Antibody variants against a bacterial SnoaL-like protein

A tyrosine on one of the target's helices is the most distinctive residue of this site, an aromatic ring on a surface otherwise rich in glutamates and glycines. The target is a bacterial SnoaL-like domain-containing protein, and the binder is an antibody Fv. All structures and outcomes here come from computation, not experiment.

Target sequence: MSVETVAKRLVALCREGKYEEAQKELYSKDAESIEPDGLPPGALGNVKGLDAIFEKGKKFQESIEQVHGGEISDPIVAGNWFSCIMTLDVTMKQYGRVNMSEVCVYHVNKDGKIDKEQFFYDVG

Starting design: VH: QVQLQESGPGLVKPSQTLSLTCSFSGFSDWNAFMAIGWIRQPSGKGLEWLAHIGKNDVKEYNPSLKSRLTISKDTSKNQVSLKITSVTAADTAVYFCAHVNQIIRAIDYWGQGTLVTVSS VL: DIQMTQSTSSLSASVGDRVTITCRASQSINNKLNWYQQKPGKAVKLLIYYASKLQSGVPSRFSGSGSGTDYTLTISSLQQEDFATYFCQQGYSNPWTFGQGTKLEIK

Structure prediction before any mutation:
């Protein structure tokens, strides 16, 4: 698959709430997931490997009391990279209602699989 | 594949309580992004959203009907139930079970619907 | 409550036609507008969400547009299987509300 096709497919699946399915379909087994520096203790941090990425996503979902809505931009592609903006309006069990907003950056390897996801957001 | 099957009484007398059950399958875990709910279509009228229930028993009800509605779930049976108290002829409708995507705020899968008639 | 109006209740068209169906909200709904297809004997199907995004598995001949209060569903080249009733729905506020439907009939 081309980088553009991978990008469009990822965004479509995420818009449908199919985050785990997107990872199963589009990610390499060795994929890395990178968060910003300076996260507080206990925050979901950097992981390597698709199984660890699944577990990070599962822990995130377990922290959610309710989803009120979200939005995911169309992707922007440059070479073997693409990015999008993701927002999520949620009530978190520990923090109440928050509006999350991040730039998501992805690298696509020569086999047409995502091998790196990196998230950029303000750490309070 | 997500599948939704409604079960209901067919005929209910006025003033009684209407009870509906939705049995669902085709997904492995109840996740934070989904809800199951109910929509109805009275004969000759449009669709009316009634209620839905999410992972942590968080419920949303149509405010105009909230005093008569109760939605509940049984996760061990993969079932969601709706009760409507004090029914009248106005509650005659086809009732649809709905799989709700809470991110996009849409109904991404619907059951086939079950007709309930309120008549003496 | 936000009222959703589909001004055309019935529309006749032929296979191959380009068809548009309109939907108006009583107030701005920030593109939280979805389109559904209802056929007798089949489950209702989500076609379009966020006004313009195609649901997985829906043919590319379906498209959506609009913003604010005015939205359209377009079928670029009508197929035999597209004869159905089409509903818009707003997901902006509780209660979620639907248009009354537009029945698309074979000419």
């Amino acid at each position: 698959m081309s980088v553009e096709t991978v990008a469009k497919r990822l965004v479509a699946l995420c818009r449908e709430g199919k985050y785990e399915e997107a990872q199963k379909e589009l990610y390499s087994k060795d994929a890395e997931s990178i968060e910003p520096d300076g996260l507080p203790p206990g925050a979901l941090g950097n992981v390597k490997g698709l199984d660890a990425i699944f577990e990070k996503g599962k822990k995130f979902q377990e922290s959610i009391e309710q989803v009120h809505g979200g939005e995911i931009s169309d992707p922007i592609v440059a070479g073997n990279w693409f990015s999008c903006i993701m927002t999520l309006d949620v009530t978190m069990k520990q923090y109440g209602r928050v509006n999350m907003s991040e730039v998501c950056v992805y690298h696509v390897n020569k086999d047409g699989k995502i091998d790196k996801e990196q998230f950029f957001y303000d750490v309070g | 594949q997500v599948q939704l099957q409604e079960s209901g009484p067919g005929l209910v007398k006025p003033s009684q309580t209407l009870s509906l059950t939705c049995s669902f399958s085709g997904f492995s875990d109840w996740n934070a992004f989904m809800a199951i709910g109910w929509i109805r279509q009275p004969s000759g009228k449009g669709l009316e959203w009634l209620a839905h229930i999410g992972k942590n028993d968080v419920k949303e009800y149509n405010p105009s009907l909230k005093s008569r509605l109760t939605i509940s779930k049984d996760t061990s049976k993969n079932q969601v139930s709706l009760k409507i108290t004090s029914v009248t002829a106005a509650d005659t409708a086809v009732y649809f079970c709905a799989h709700v995507n809470q991110i996009i705020r849409a109904i991404d899968y619907w059951g086939q619907g079950t007709l309930v008639t309120v008549s003496s | 409550d936000i009222q959703m109006t589909q001004s055309t209740s019935s529309l006749s068209a032929s296979v191959g036609d380009r068809v548009t169906i309109t939907c108006r909200a009583s107030q701005s709904i920030n593109n939280k507008l979805n389109w559904y297809q209802q056929k007798p004997g089949k489950a209702v199907k989500l076609l379009i969400y966020y006004a313009s995004k195609l649901q997985s598995g829906v043919p590319s001949r379906f498209s959506g547009s609009g913003s604010g209060t005015d939205y359209t569903l377009t079928i670029s080249s009508l197929q035999q299987e597209d004869f159905a009733t089409y509903f818009c729905q707003q997901g902006y506020s509780n209660p979620w509300t639907f248009g009354q439907g537009t029945k698309l009939e074979i000419k």

HC and LC mark the binder's heavy and light chains, and residues without either label belong to the target. Numbering runs sequentially along each chain, following no antibody scheme. Each variant is made from, and compared with, the template, meaning the best design so far.

1. Arginine in place of HC Asn56 ranks far worse. In the template, this CDR-H2 asparagine hydrogen-bonds to the backbone of Ile64 and Glu65. With arginine the complex cannot be modelled reliably, perhaps because the long side chain overshoots a backbone that the short amide reaches neatly.

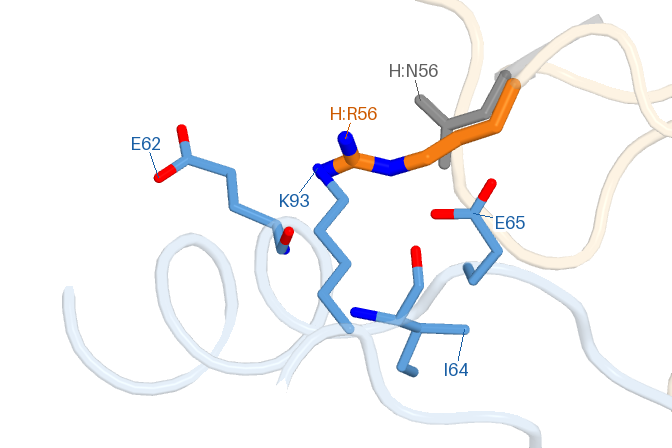
Arginine (orange) in place of HC Asn56 (gray), overlaid on the template's pose, with target residues Glu62, Ile64, Glu65 and Lys93 in blue. Only one of the repeated predictions is pictured each time, with dashes for its possible hydrogen bonds; only those that persist from model to model count as bonds in the text.

2. Lysine in place of HC Asn56 also ranks far worse. No dependable binding arrangement emerges. A positive charge might look attractive beside Glu65, but the asparagine bonds to that residue's backbone, and a flexible amine is probably a poor substitute.

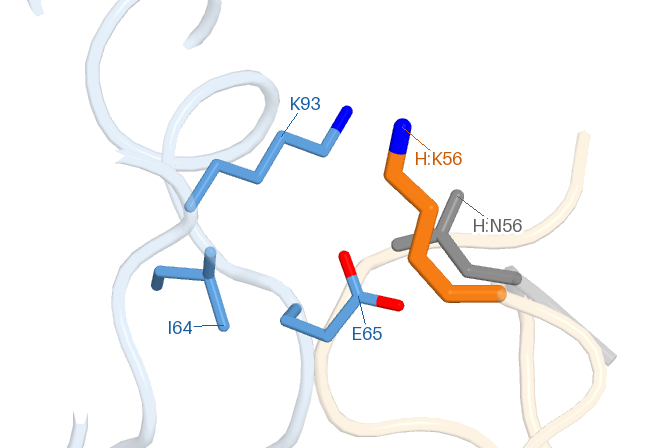
Lysine in place of HC Asn56, overlaid on the template's pose beside Ile64, Glu65 and Lys93.

3. With valine in place of HC Ala32, the design ranks far better and becomes the template. The CDR-H1 alanine lies against Gln61 and Ile64, with a backbone hydrogen bond to Gln61. Valine loses that bond but keeps both neighbours and also reaches Val67. Its branched side chain seems to fill out a small hydrophobic patch.

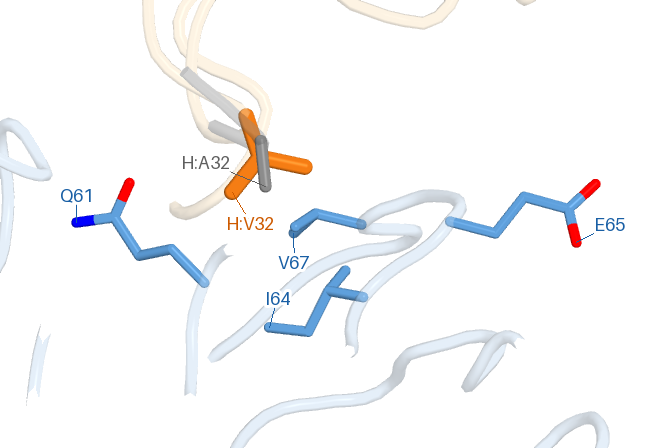
Valine in place of HC Ala32, with Gln61, Ile64, Glu65 and Val67.

4. Glutamate in place of HC Asn56 ranks far worse than the new template. The prediction gives no trustworthy placement for the antibody. Glutamate is longer than asparagine and cannot donate a hydrogen bond from its side chain, which may rule out the same hold on the Ile64 and Glu65 backbone.

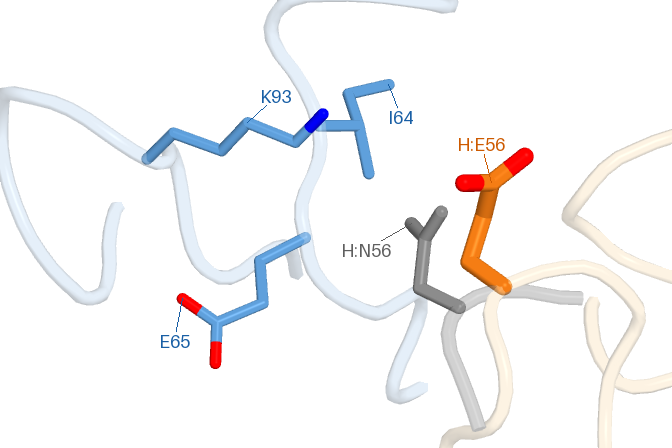
Glutamate in place of HC Asn56, superposed on the template's pose near Ile64, Glu65 and Lys93.

5. Putting leucine in place of HC Phe33 gives a worse ranking. The CDR-H1 ring rests against Gly17, Tyr19, Gln61 and Val67. Leucine keeps all but Val67, while HC Val58 picks up contact with Glu65. The smaller side chain apparently cannot span the patch as the ring does.

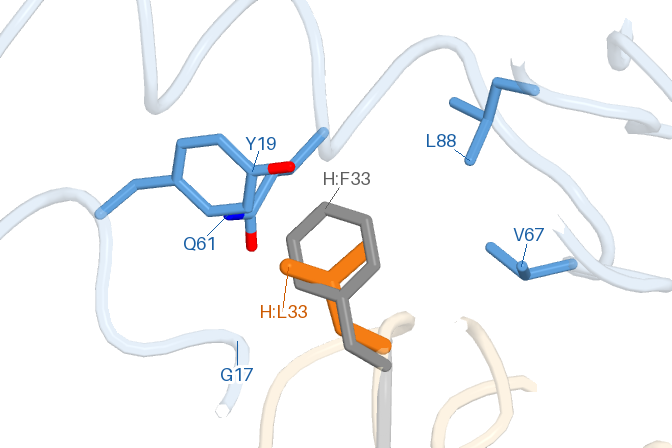
Leucine in place of HC Phe33, among Gly17, Tyr19, Gln61, Val67 and Leu88.

6. The variant with lysine in place of HC Phe33 ranks far worse. Its structure is too uncertain to read contacts from. Setting a charge where the ring meets Tyr19 and Val67 would probably sacrifice packing and strip water from the amine.

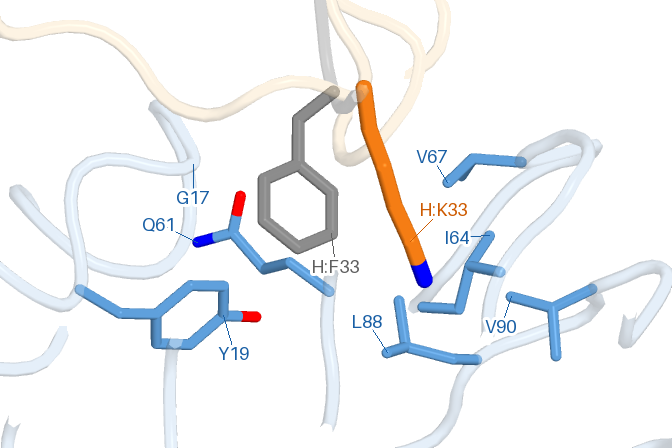
Lysine in place of HC Phe33, overlaid on the template's pose, with neighbours including Tyr19, Gln61, Val67 and Leu88.

7. Methionine in place of HC Asn56 ranks worse. It only grazes Ile64, Glu65 and Lys93, without asparagine's hydrogen bonds. Elsewhere, HC Gln102 loses a backbone bond to Gly69, and HC Asp29 comes near the similarly charged Glu20. A neutral replacement seems less disruptive than a charged one, but still cannot do the amide's job.

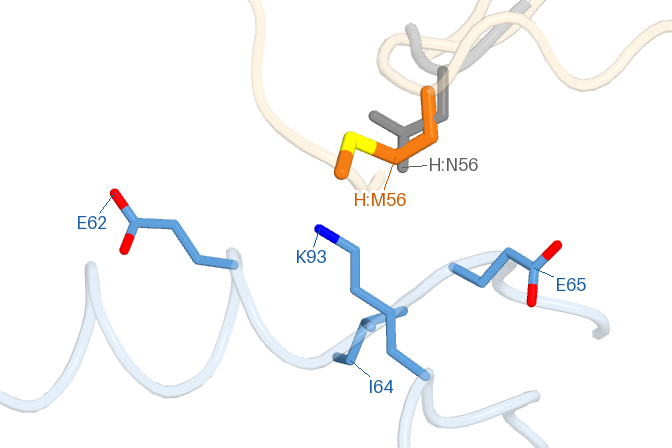
Methionine in place of HC Asn56, beside Glu62, Ile64, Glu65 and Lys93.

8. Phenylalanine in place of LC Trp96 ranks better and is carried forward. Neither ring at this CDR-L3 position makes lasting contact with the target. HC Val58 gains packing against Glu65, while HC Ile104 loses it against Arg15. The smaller ring may let the heavy-chain loops settle differently, though the contacts do not really explain the gain.

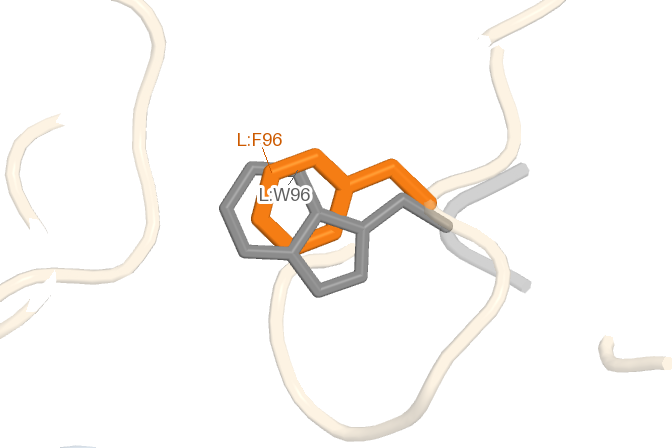
Phenylalanine in place of LC Trp96, with no target residue near enough to draw.

9. With tyrosine in place of HC Asn101, the ranking is far worse. The CDR-H3 asparagine hydrogen-bonds to the backbone of Arg15. Tyrosine looks richer locally, bonding to Tyr19 and the backbone of Cys14 and Gly17 while lying against Arg15, Glu16 and Gly17. However, HC Phe33 leaves Gly17, HC Ile103 leaves Tyr19, and HC Glu60 loses its bond to Gln66. The bulky ring probably makes its contacts at the expense of better ones.

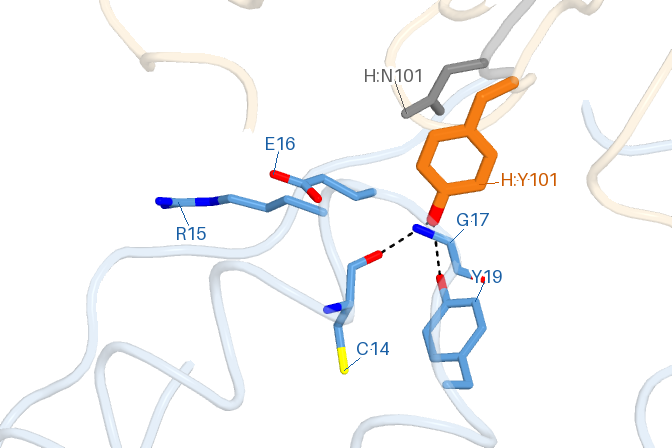
Tyrosine in place of HC Asn101, with Cys14, Arg15, Glu16, Gly17 and Tyr19.

10. Aspartate in place of LC Tyr49 ranks about the same, so the template stands. The framework tyrosine leans on Arg15, and aspartate forms no stable contact despite its complementary charge. LC Lys53 now meets Arg15, which may compensate, and LC Tyr50 moves its hydrogen bond from the Gly70 backbone to Glu71.

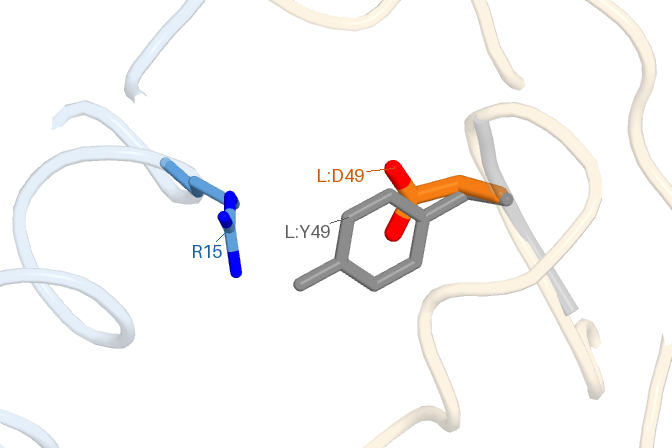
Aspartate in place of LC Tyr49, next to Arg15.

11. Isoleucine in place of HC Met34, together with leucine in place of HC Gln102, ranks better, and both edits enter the template. HC position 34, in CDR-H1, has no persistent target contact either way. In CDR-H3, leucine sits against Val67 as glutamine does, and elsewhere HC Phe33 now reaches Leu88. A nonpolar partner may suit Val67, or isoleucine may reposition the neighbouring ring, but neither edit can be credited alone.

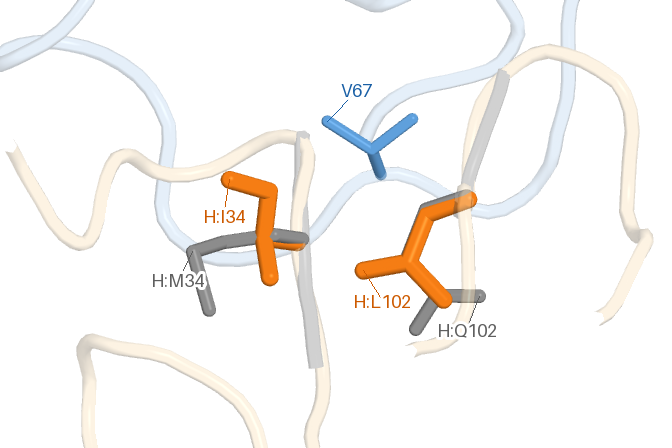
Leucine in place of HC Gln102 and isoleucine in place of HC Met34, shown with Val67.

12. Threonine in place of LC Lys53 leaves the ranking essentially unchanged and is not kept. The CDR-L2 lysine forms a salt bridge with Asp74 but also sits near the positive Arg15, which threonine merely brushes. Losing an attraction and a repulsion together may roughly cancel.

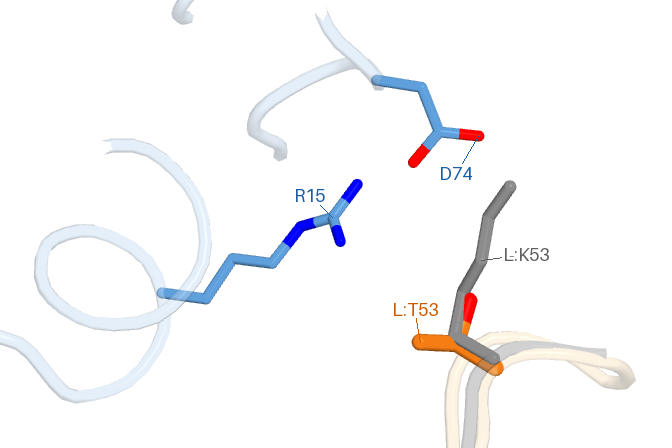
Threonine in place of LC Lys53, with Arg15 and Asp74.

13. Glycine in place of LC Tyr49 ranks worse. The ring's contact with Arg15 goes, as does a salt bridge from LC Lys32 to Glu71, although LC Lys53 meets Arg15 and LC Ser56 bonds to Glu16. Since aspartate is tolerated here on an earlier template, the missing ring alone is an unlikely cause. Having no side chain may loosen the surrounding light chain.

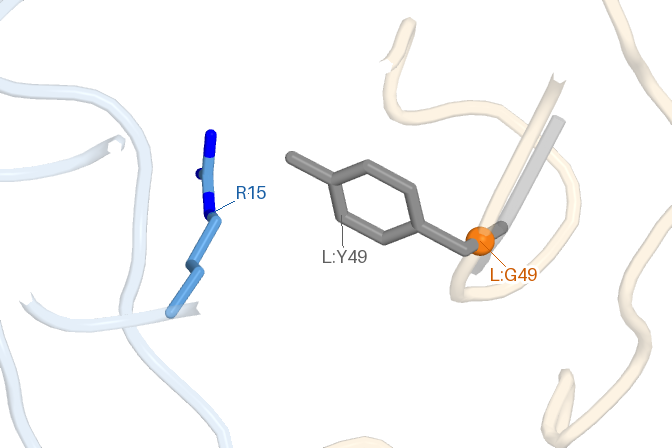
Glycine in place of LC Tyr49, next to Arg15.

14. Glutamate in place of HC Asn56, now on the current template, again ranks far worse. The hydrogen bonds to Ile64 and Glu65 disappear, glutamate finds no regular partner, and the antibody shifts on the target. The intervening edits evidently do not make the amide dispensable.

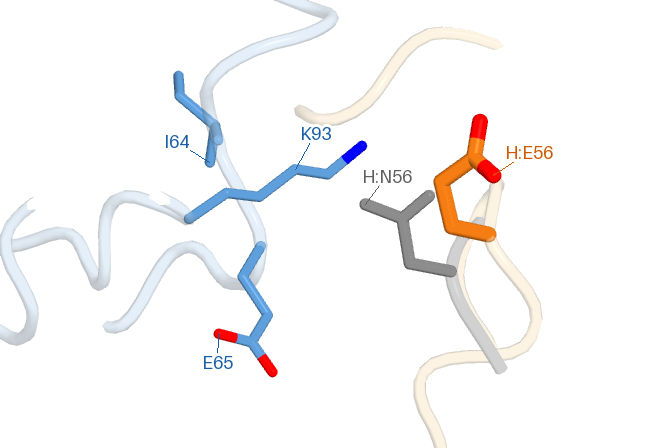
Glutamate in place of HC Asn56, with Ile64, Glu65 and Lys93.

15. Combining lysine in place of HC Ser28 with leucine in place of HC Arg105 ranks about level, and neither is retained. The serine only skims Glu21, and lysine makes no sustained contact. In CDR-H3, leucine stays against Gly69 but lacks arginine's bond to the His68 backbone. HC Leu102 gains a backbone bond to Gly69, possibly offsetting that loss, though the edits' separate effects are unknown.

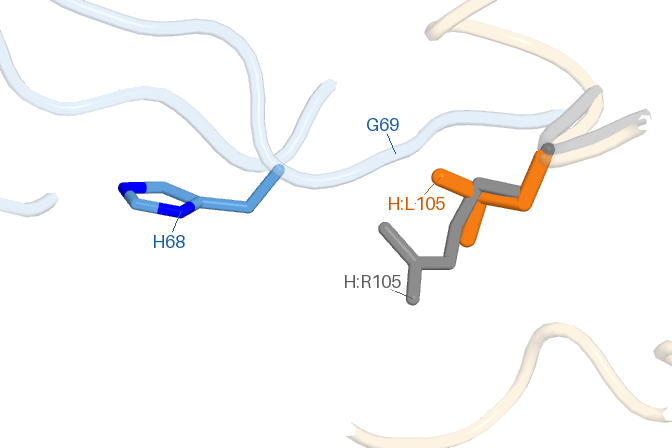
Leucine in place of HC Arg105, beside His68 and Gly69.

16. Glutamine in place of HC Glu60 ranks far worse. The CDR-H2 glutamate hydrogen-bonds to Gln66, whereas glutamine holds no consistent contact and the binding geometry changes. The side chains are similar in size, so the carboxylate, a stronger hydrogen-bond acceptor, probably helps orient the antibody.

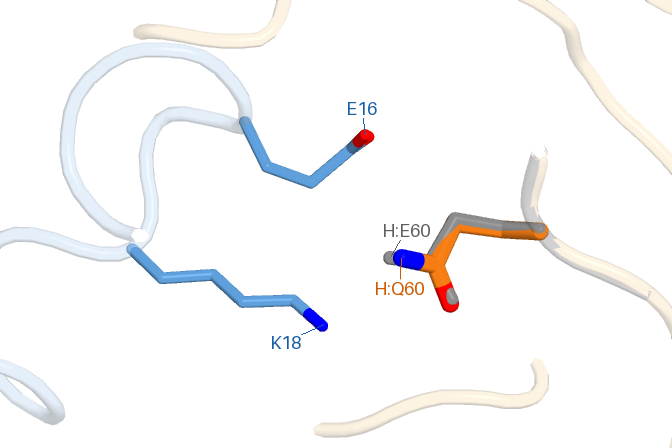
Glutamine in place of HC Glu60, with the template overlaid on the variant's pose and Glu16 and Lys18 drawn.

17. With alanine in place of HC Ile103, the design ranks worse. This CDR-H3 position keeps its backbone-to-backbone bond with Gly70 but loses its packing against Tyr19 and Gly70. HC Phe33 also slips from Gly17, while LC Ser56 gains a bond to Glu16. Isoleucine's nonpolar bulk appears to matter beyond the backbone pairing.

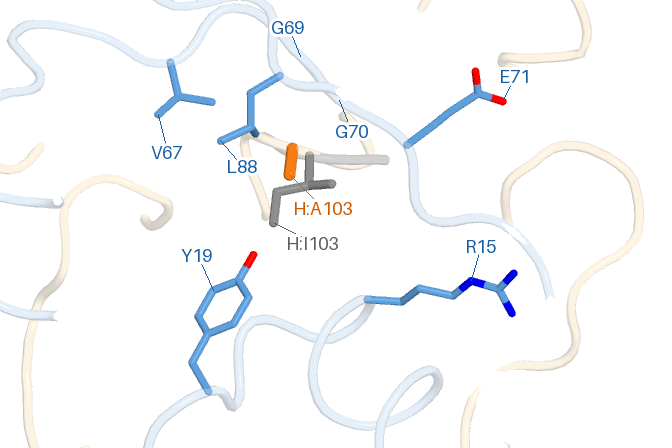
Alanine in place of HC Ile103, with neighbours including Tyr19, Val67, Gly70 and Leu88.

The best design overall is variant 11, which carries HC Val32, HC Ile34, HC Leu102 and LC Phe96. It ranks far better than the start, and its interface is predicted with confidence.

Final design: VH: QVQLQESGPGLVKPSQTLSLTCSFSGFSDWNVFIAIGWIRQPSGKGLEWLAHIGKNDVKEYNPSLKSRLTISKDTSKNQVSLKITSVTAADTAVYFCAHVNLIIRAIDYWGQGTLVTVSS VL: DIQMTQSTSSLSASVGDRVTITCRASQSINNKLNWYQQKPGKAVKLLIYYASKLQSGVPSRFSGSGSGTDYTLTISSLQQEDFATYFCQQGYSNPFTFGQGTKLEIK

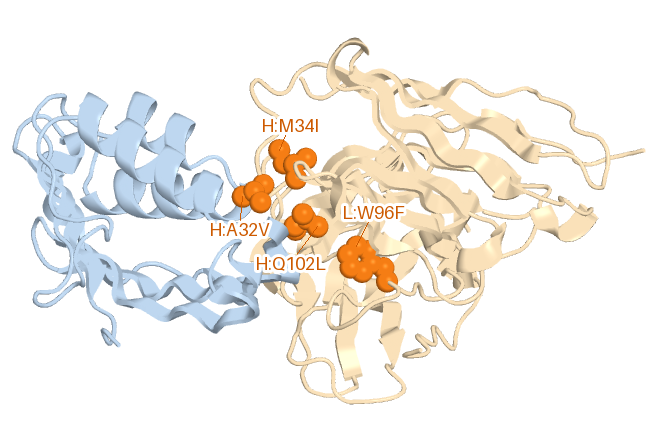
The final complex, with the target pale blue, the binder pale orange and the side chains that differ from the start as orange spheres.

Against this target, the predictions favor nonpolar cover over Tyr19, Ile64 and Val67: valine at HC 32, a phenylalanine ring at HC 33 and isoleucine at HC 103. Leucine at HC 102 and isoleucine at HC 34 are favored as a pair, and phenylalanine at LC 96 seems to help indirectly. Around that core they favor precise polar partners, with asparagine at HC 56 for the backbone of Ile64 and Glu65, glutamate at HC 60 for Gln66, and the compact asparagine at HC 101 for the Arg15 backbone.

There is more latitude at LC 49, LC 53 and apparently HC 28 and HC 105. For predicted binding, the things to avoid are longer or charged residues at HC 56, a smaller or charged one at HC 33, a neutral amide at HC 60, a bulky ring at HC 101, alanine at HC 103 and glycine at LC 49.